# Mutating a minibinder against an Aquimarina DUF4348 protein

The target is a DUF4348 domain-containing protein from Aquimarina.

Target sequence: MRIQDCIKLAGIYCLLWITTSSCRSDISSEKHQAWEVFTKKIETGDVAYLLAHSLDTIDCVDCNQRADQQRFPAWLVYKNYRDRLYNKNELNNRSYTVYEDDSIVRISYEFQENIFRLEGWNRIYMFRKKNDTYWFEGMITIP

Starting binder sequence: DEDEFVIDVYTRDPGATEAEVLRRLRAYASAMGFEAEDPYIEEVERLPDGATRWRARARKRRRR

The two are predicted to dock like this:
Amino acid sequence: MRIQDCIKLAGIYCLLWITTSSCRSDISSEKHQAWEVFTKKIETGDVAYLLAHSLDTIDCVDCNQRADQQRFPAWLVYKNYRDRLYNKNELNNRSYTVYEDDSIVRISYEFQENIFRLEGWNRIYMFRKKNDTYWFEGMITIP
Amino acid sequence: DEDEFVIDVYTRDPGATEAEVLRRLRAYASAMGFEAEDPYIEEVERLPDGATRWRARARKRRRR
């Protein structure tokens, strides 16, 4: 079996249709897939994978033991606070928005407490894009 | 085009609607400091993992 032959054929097909400069669509699909993989690794506790794809210090607003601490060593978050970072029961089927600004990919989940008021918040997971690699920068919430 | 912007919304709820997606696009625009002009759904794609990708686009408009 020749995986390289399959890759070459798929590449030729993509080149034929990419002449319209629609690479951004493919990039968005890659971001969704990468996020699904990353969340699976959080769920299963694959700390080695998570650390290898994260900055040394990450934002985790819900990991705060004190009101003024928002950034934590990534290893500490993955050792002690994975469920505060990502809870499958809360997020597994929840809709989210993917957008990119200044080389940071953001995955945003909306939370609302009252449908008649804007008393909700957004939980935003951030990845810095360097070349073809995404590095997890953390999770924040904004009103 | 520098006066256009796009977002992707991923849903798994079969009850998801265009109106909800466009609301998210307008919320994004407002958070970035502008309004969405002529927003529309550019593409809807069912993905192999069961999620639906909604690509929404609009033009940027200065706040009045």
């Amino acid at each position: 079996m020749r995986i390289q032959d399959c890759i070459k054929l798929a590449g030729i097909y993509c080149l034929l249709w990419i002449t319209t400069s629609s690479c951004r669509s493919d990039i968005s699909s890659e971001k969704h897939q990468a996020w699904e993989v990353f969340t699976k690794k959080i769920e299963t506790g694959d700390v080695a994978y998570l650390l290898a794809h994260s900055l040394d210090t990450i934002d985790c607003v819900d990991c705060n033991q004190r009101a003024d601490q928002q950034r934590f060593p990534a290893w500490l978050v993955y050792k002690n606070y994975r469920d505060r970072l990502y809870n499958k029961n809360e997020l597994n089927n929840r809709s989210y928005t993917v957008y990119e600004d200044d080389s940071i990919v953001r995955i945003s989940y909306e939370f609302q407490e009252n449908i008649f008021r804007l008393e909700g918040w957004n939980r935003i997971y951030m990845f810095r894009k360097k070349n073809d690699t995404y590095w997890f920068e953390g999770m924040i919430t904004i009103p | 085009d520098e006066d256009e912007f796009v977002i992707d919304v991923y849903t798994r709820d079969p009850g998801a609607t265009e109106a909800e997606v466009l609301r998210r696009l307008r919320a994004y625009a407002s958070a970035m400091g502008f309004e969405a002009e002529d927003p529309y759904i550019e593409e809807v794609e069912r993905l192999p993992d069961g999620a639906t990708r909604w690509r929404a686009r609009a033009r940027k408009r200065r706040r009045r």

All structures and changes in binding described here are computed predictions, with no measurement behind them.

## Ile7Lys + Val9Ile

With Ile7Lys + Val9Ile, predicted binding is much weaker than for the starting design, which remains the running best. Both original residues sit on the binder's first strand and rest against target Thr97. The mutant cannot be placed reliably on the target. A charge at position 7 or extra bulk at position 9 could spoil that packing, but the two effects are not separated.

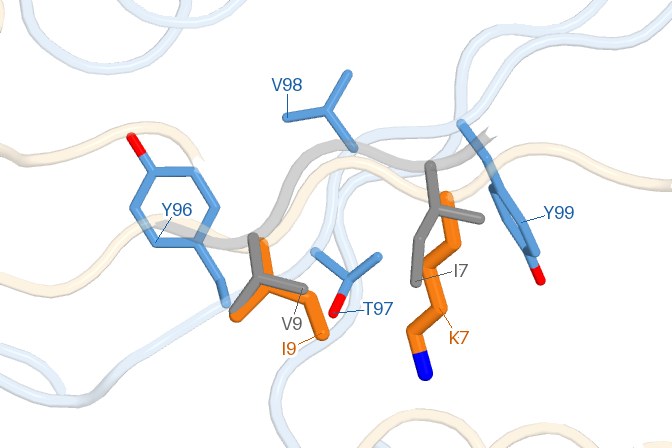
Ile7Lys + Val9Ile near target Thr97 and Tyr99, with old side chains in gray, new ones in orange and target residues in blue. Dashes in these pictures mark polar contacts in a single prediction; the text follows the consensus of the predictions, so the two can differ.

## Asp49Trp + Arg53Glu + Arg55Glu

Asp49Trp + Arg53Glu + Arg55Glu makes predicted binding far weaker. In a binder loop, Asp49 hydrogen bonds to target His32, whereas tryptophan lies against His32 and Gln33. On the binder's fourth strand, position 55 loses target Ser25 and Ser28, while Glu53 picks up a hydrogen bond to Ser28. The whole binder shifts, and its new contacts apparently fail to make up for the old ones.

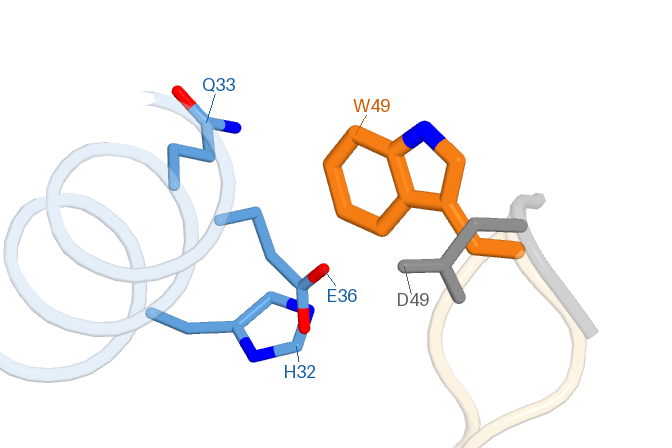
Asp49Trp beside target His32, Gln33 and Glu36.

## Asp8Asn + Arg55Glu

For Asp8Asn + Arg55Glu, predicted binding is again much weaker. Binder Asp8 and Arg55 both hydrogen bond to target Ser28, and Asp8 also pairs its backbone with target Val98. In the shifted mutant, Asn8 only grazes Val98 and Glu55 has no lasting partner. Arg55Glu is a suspect, since the previous mutant shares it, but it is not tested alone.

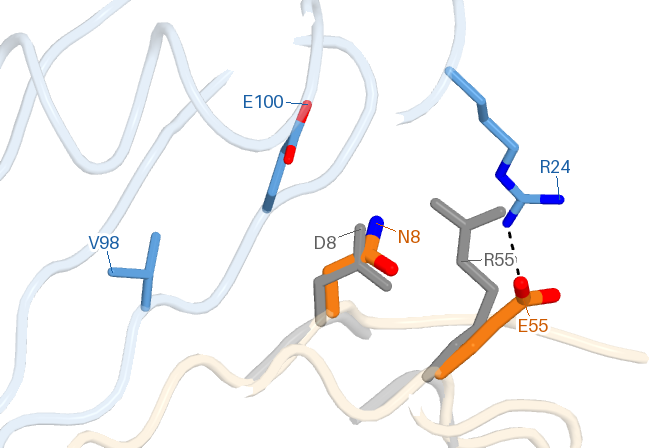
Asp8Asn + Arg55Glu, with the old binder overlaid on the new pose, near target Arg24, Val98 and Glu100.

## Tyr10Leu + Asp49Thr

Tyr10Leu + Asp49Thr gives far weaker predicted binding and no dependable pose. Tyr10, on the binder's first strand, nestles against target His32, Tyr96 and Val98, and hydrogen bonds to the backbones of Ser28 and Tyr96. Leucine is hydrophobic but may be a poor substitute for a flat ring. Losing Asp49 could contribute too.

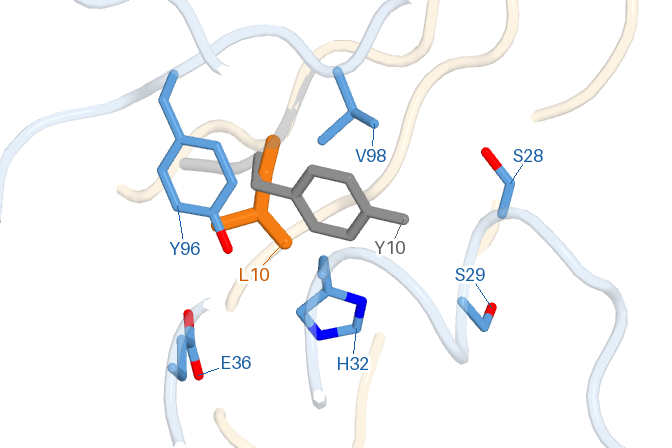
Tyr10Leu among target Ser28, His32, Tyr96 and Val98.

## Asp49Asn + Arg53His

The Asp49Asn + Arg53His mutant has weaker predicted binding. Asparagine keeps the hydrogen bond to target His32 and removes a negative charge near target Glu36, which sounds helpful. Position 53 hardly reaches the target before or after. Elsewhere, binder Arg12 loses its packing against target Asn93 and binder Thr11 gains a hydrogen bond to target Ser95, so the contacts offer no clear explanation.

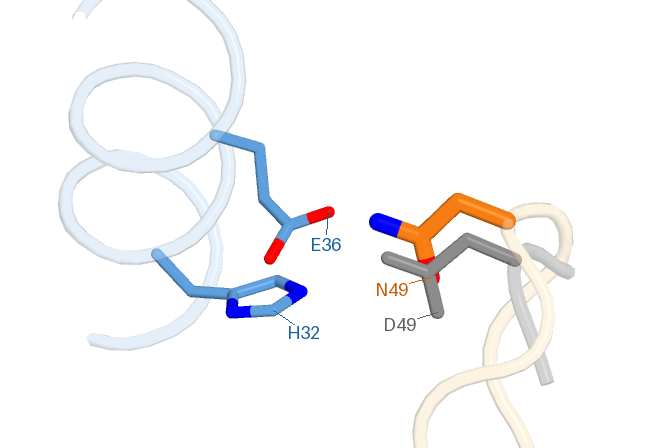
Asp49Asn with target His32 and Glu36.

## Arg12Leu + Glu20Gln + Arg55Glu

After Arg12Leu + Glu20Gln + Arg55Glu, predicted binding is much weaker and the binder's placement is uncertain. Leucine cannot reproduce the salt bridge from loop residue Arg12 to target Glu36, and glutamate cannot donate a hydrogen bond to target Ser28 as Arg55 can. Glu20, on the binder's first helix, has no stable contact to lose, making the other two mutations likelier causes.

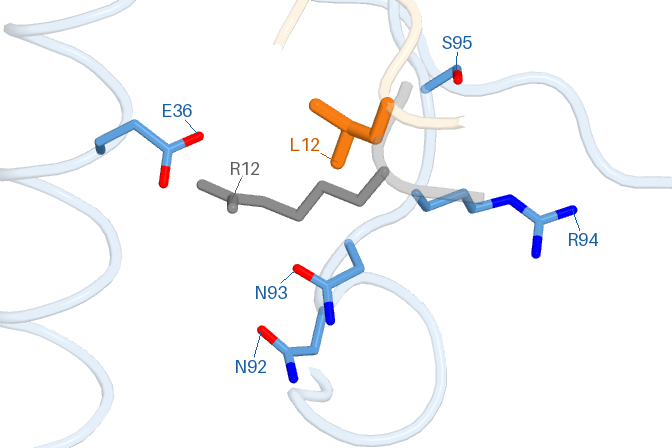
Arg12Leu near target Glu36 and Asn93.

## Asp8Phe + Arg24His

Asp8Phe + Arg24His leaves predicted binding about the same, so neither mutation is kept. Phe8 gives up the hydrogen bond to target Ser28 but preserves the backbone pairing with Val98, suggesting that the backbone matters more here. On the first helix, Arg24 leans on target Glu110, while histidine hydrogen bonds to it and touches Ser95. Binder Phe5 and Ile7 also reach target Tyr99, without a net benefit.

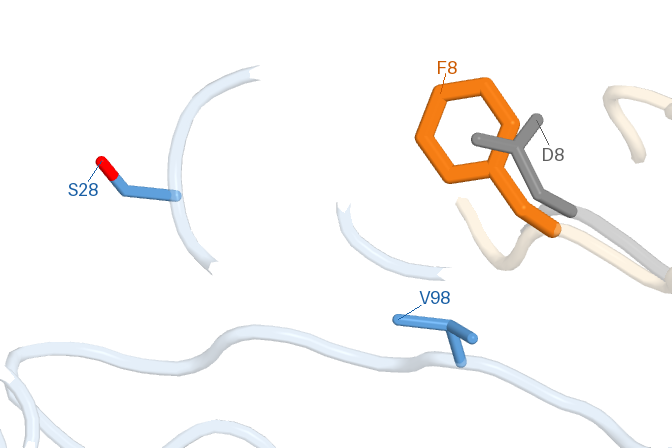
Asp8Phe next to target Ser28 and Val98.

## Thr11Asn + Asp49Tyr

Combining Thr11Asn + Asp49Tyr weakens predicted binding sharply. Thr11, at the end of the first strand, ordinarily sits against target Ser95. Asparagine lacks its branched shape, and tyrosine is much larger than the aspartate that bonds to target His32. Either could disturb the fit, but there is no trustworthy mutant complex to show how.

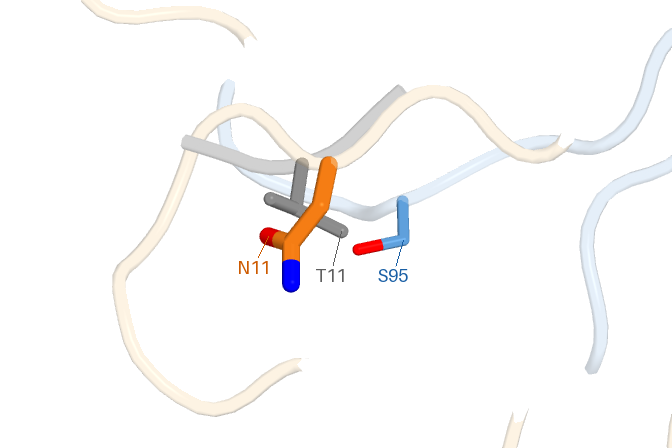
Thr11Asn beside target Ser95.

## Tyr10Lys + Arg23Ser + Asp49Leu

With Tyr10Lys + Arg23Ser + Asp49Leu, predicted binding is far weaker, and no convincing pose emerges. Lysine puts a charge where the ring meets target Tyr96 and Val98. Serine cannot replace the salt bridge from helix residue Arg23 to target Glu110, and leucine's side chain cannot hydrogen bond to target His32. All three losses may count.

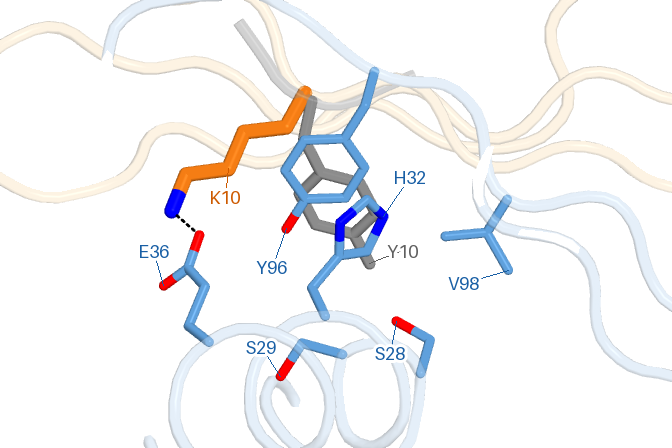
Tyr10Lys with target His32, Tyr96 and Val98.

## Arg24His + Asp49Arg

Arg24His + Asp49Arg results in weaker predicted binding. His24 again contacts target Ser95 and Glu110, while position 49 trades its hydrogen bond to target His32 for a salt bridge with Glu36. Since Arg24His also occurs in a neutral mutant, suspicion falls on Asp49Arg, though this does not isolate it. Turning a like-charge pair into a salt bridge does not guarantee a gain.

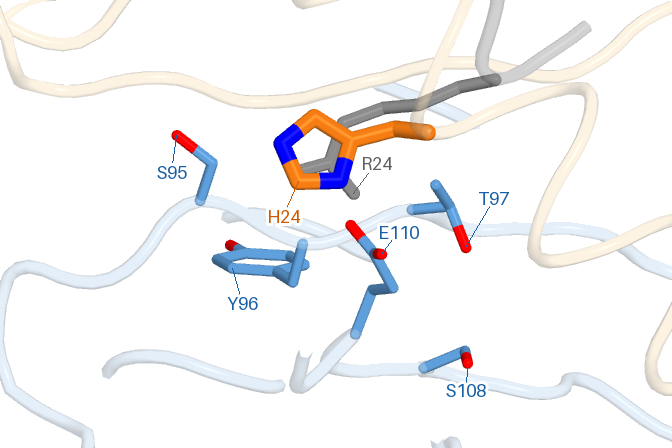
Arg24His near target Ser95, Thr97 and Glu110.

## Asp8Pro + Arg24Tyr + Asp49Glu

For Asp8Pro + Arg24Tyr + Asp49Glu, predicted binding is much weaker, with no reliable arrangement of the two chains. Proline lacks a backbone NH and fits strands poorly, so it probably disrupts the pairing with target Val98. The other mutations remove a positive charge beside target Glu110 and lengthen the acid near target Glu36, and may add to the damage.

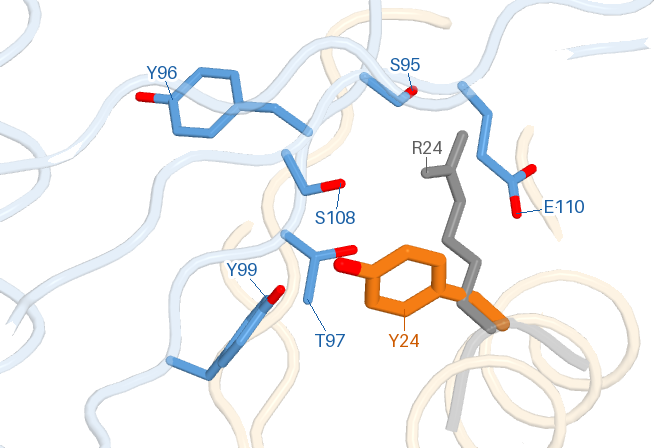
Arg24Tyr, overlaid on the earlier design's pose, near target Thr97, Tyr99 and Glu110.

## Tyr28Arg + Met32Lys

Tyr28Arg + Met32Lys makes predicted binding stronger, and this mutant replaces the starting design as the running best. Both positions lie on the first helix. Arg28 still rests against target Tyr99 and adds a hydrogen bond to it. Where Met32 only brushes target Asp101, lysine lies alongside it and forms a salt bridge. Binder Arg24 also gains a hydrogen bond to target Thr97. Better charge matching is a plausible reason, with credit going to the pair.

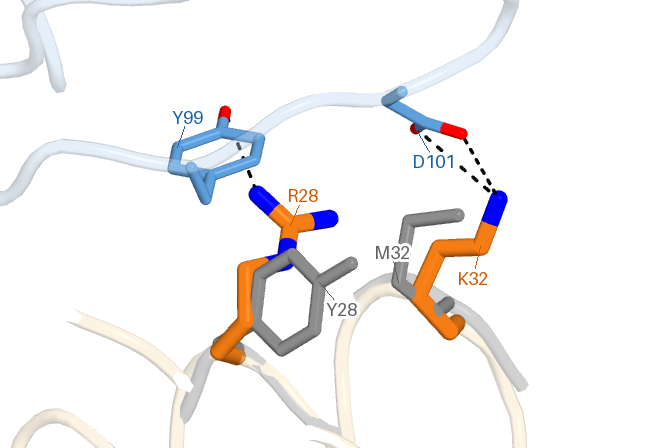
Tyr28Arg + Met32Lys facing target Tyr99 and Asp101.

## Tyr10Glu + Leu47Lys

Adding Tyr10Glu + Leu47Lys to the new running best leaves predicted binding far weaker and the pose unresolved. Tyr10 and Leu47, the latter on the third strand, both press against target His32, and Tyr10 also covers target Tyr96 and Val98. Charged side chains are costly to take out of water and probably suit this patch badly.

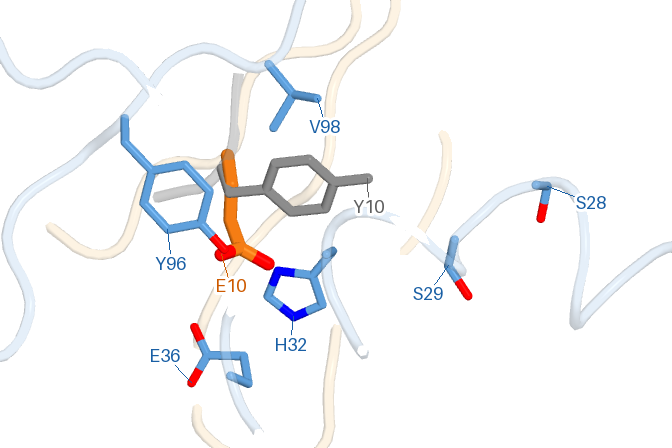
Tyr10Glu, superimposed on the earlier design's pose, among target His32, Tyr96 and Val98.

## Ala27Arg + Ala29Leu + Arg63Ala

With Ala27Arg + Ala29Leu + Arg63Ala, predicted binding is stronger, and all three mutations join the running best. Ala27 has no persistent contact, but arginine reaches from the first helix to form a salt bridge with target Glu110. Binder Phe5 and Ile7 settle against target Tyr99, while Arg28 loses its hydrogen bond there. Positions 29 and 63 make no regular contact before or after. The salt bridge is the most visible explanation, though indirect effects from those two remain possible.

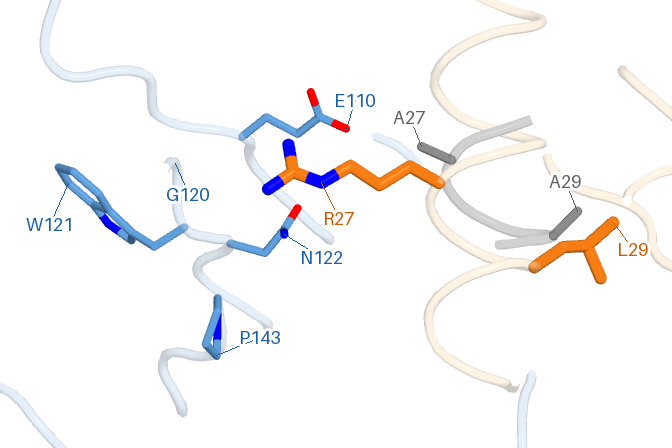
Ala27Arg + Ala29Leu with target Glu110, Gly120, Trp121 and Asn122.

## Tyr10Asp + Arg24Lys

Tyr10Asp + Arg24Lys produces much weaker predicted binding, and the mutant has no well-defined position on the target. Short, charged aspartate is unlikely to fill the ring's place against target His32, Tyr96 and Val98. Lysine keeps the charge of Arg24 but might not preserve its hydrogen bond to target Thr97 or its fit against Glu110.

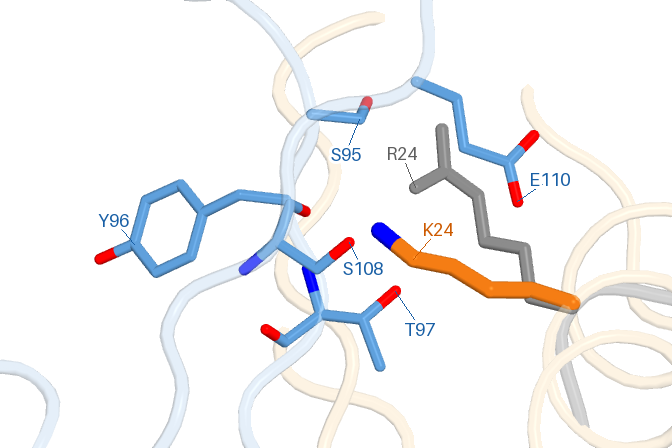
Arg24Lys, placed on the earlier design's pose, near target Thr97 and Glu110.

## Arg12Asn + Arg28Gln

After Arg12Asn + Arg28Gln, predicted binding is essentially unchanged, and the running best stands. Position 12 exchanges its salt bridge with target Glu36 for a hydrogen bond to Asn93. Gln28 maintains the packing against target Tyr99 and hydrogen bonds to it. Neither positive charge seems essential, although opposing effects could be cancelling.

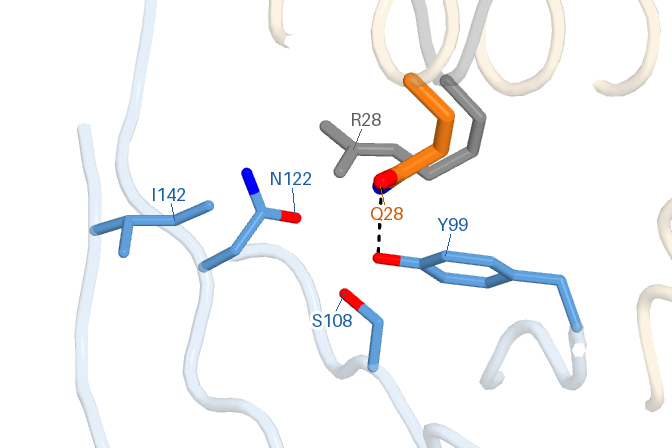
Arg28Gln near target Tyr99, Ser108, Asn122 and Ile142.

## Tyr10Phe + Arg53Gln

The Tyr10Phe + Arg53Gln mutant has stronger predicted binding and becomes the running best. Lacking the hydroxyl, Phe10 rests against target Ser28 instead of hydrogen bonding to its backbone. It retains the contacts with target His32, Tyr96 and Val98, including the backbone pairing. Gln53, like the arginine, only skims the target.

New hydrogen bonds link binder Thr11 to target Ser95, binder Arg12 to target Asn93, and binder Arg27 to the backbone of target Glu119. Taken with the leucine, lysine, glutamate and aspartate mutants, this suggests that the ring is what matters at position 10. The gain itself cannot be assigned to either mutation alone.

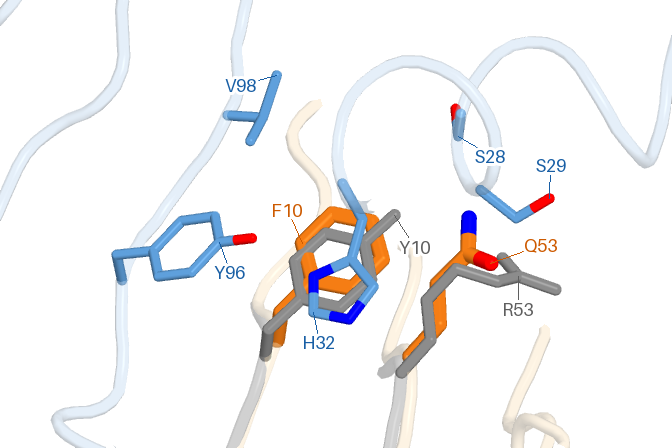
Tyr10Phe + Arg53Gln with target Ser28, Ser29, His32, Tyr96 and Val98.

## The final design and what the target wants

The overall best carries Tyr10Phe + Ala27Arg + Tyr28Arg + Ala29Leu + Met32Lys + Arg53Gln + Arg63Ala. Its predicted binding is much stronger than the starting design's, and its interface is modelled with confidence.

Final binder sequence: DEDEFVIDVFTRDPGATEAEVLRRLRRRLSAKGFEAEDPYIEEVERLPDGATQWRARARKRRAR

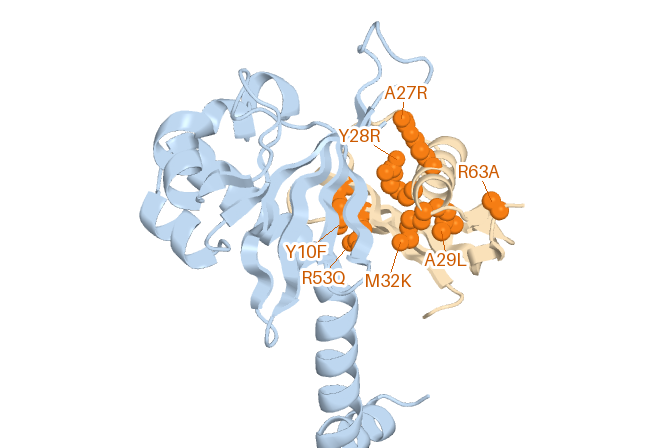
The final complex, with the target in pale blue, the binder in pale orange and side chains that differ from the start as orange spheres.

The predictions favor a binder strand whose backbone pairs with target Val98 and Tyr96 through positions 8 and 10. Position 10 is best served by an aromatic ring, phenylalanine in the best design. Hydrophobic residues at 5, 7 and 9 cover target Thr97 and Tyr99, while polar ones at 11 and 12 meet target Ser95 and Asn93.

Along the first helix, they favor long, positive side chains facing the target's acids: arginines at 23, 24 and 27 around Glu110, and lysine at 32 beside Asp101. Position 28 appears to accept arginine or glutamine against target Tyr99.

They also favor keeping binder Leu47 and Asp49 at target His32, and binder Arg55 at target Ser28. The changes to avoid are non-aromatic residues at 10, proline at 8, lysine at 7 or 47, glutamate at 55, and replacements for Asp49. Each appears only in mutants with weaker predicted binding, though always alongside other mutations, so its individual cost is uncertain.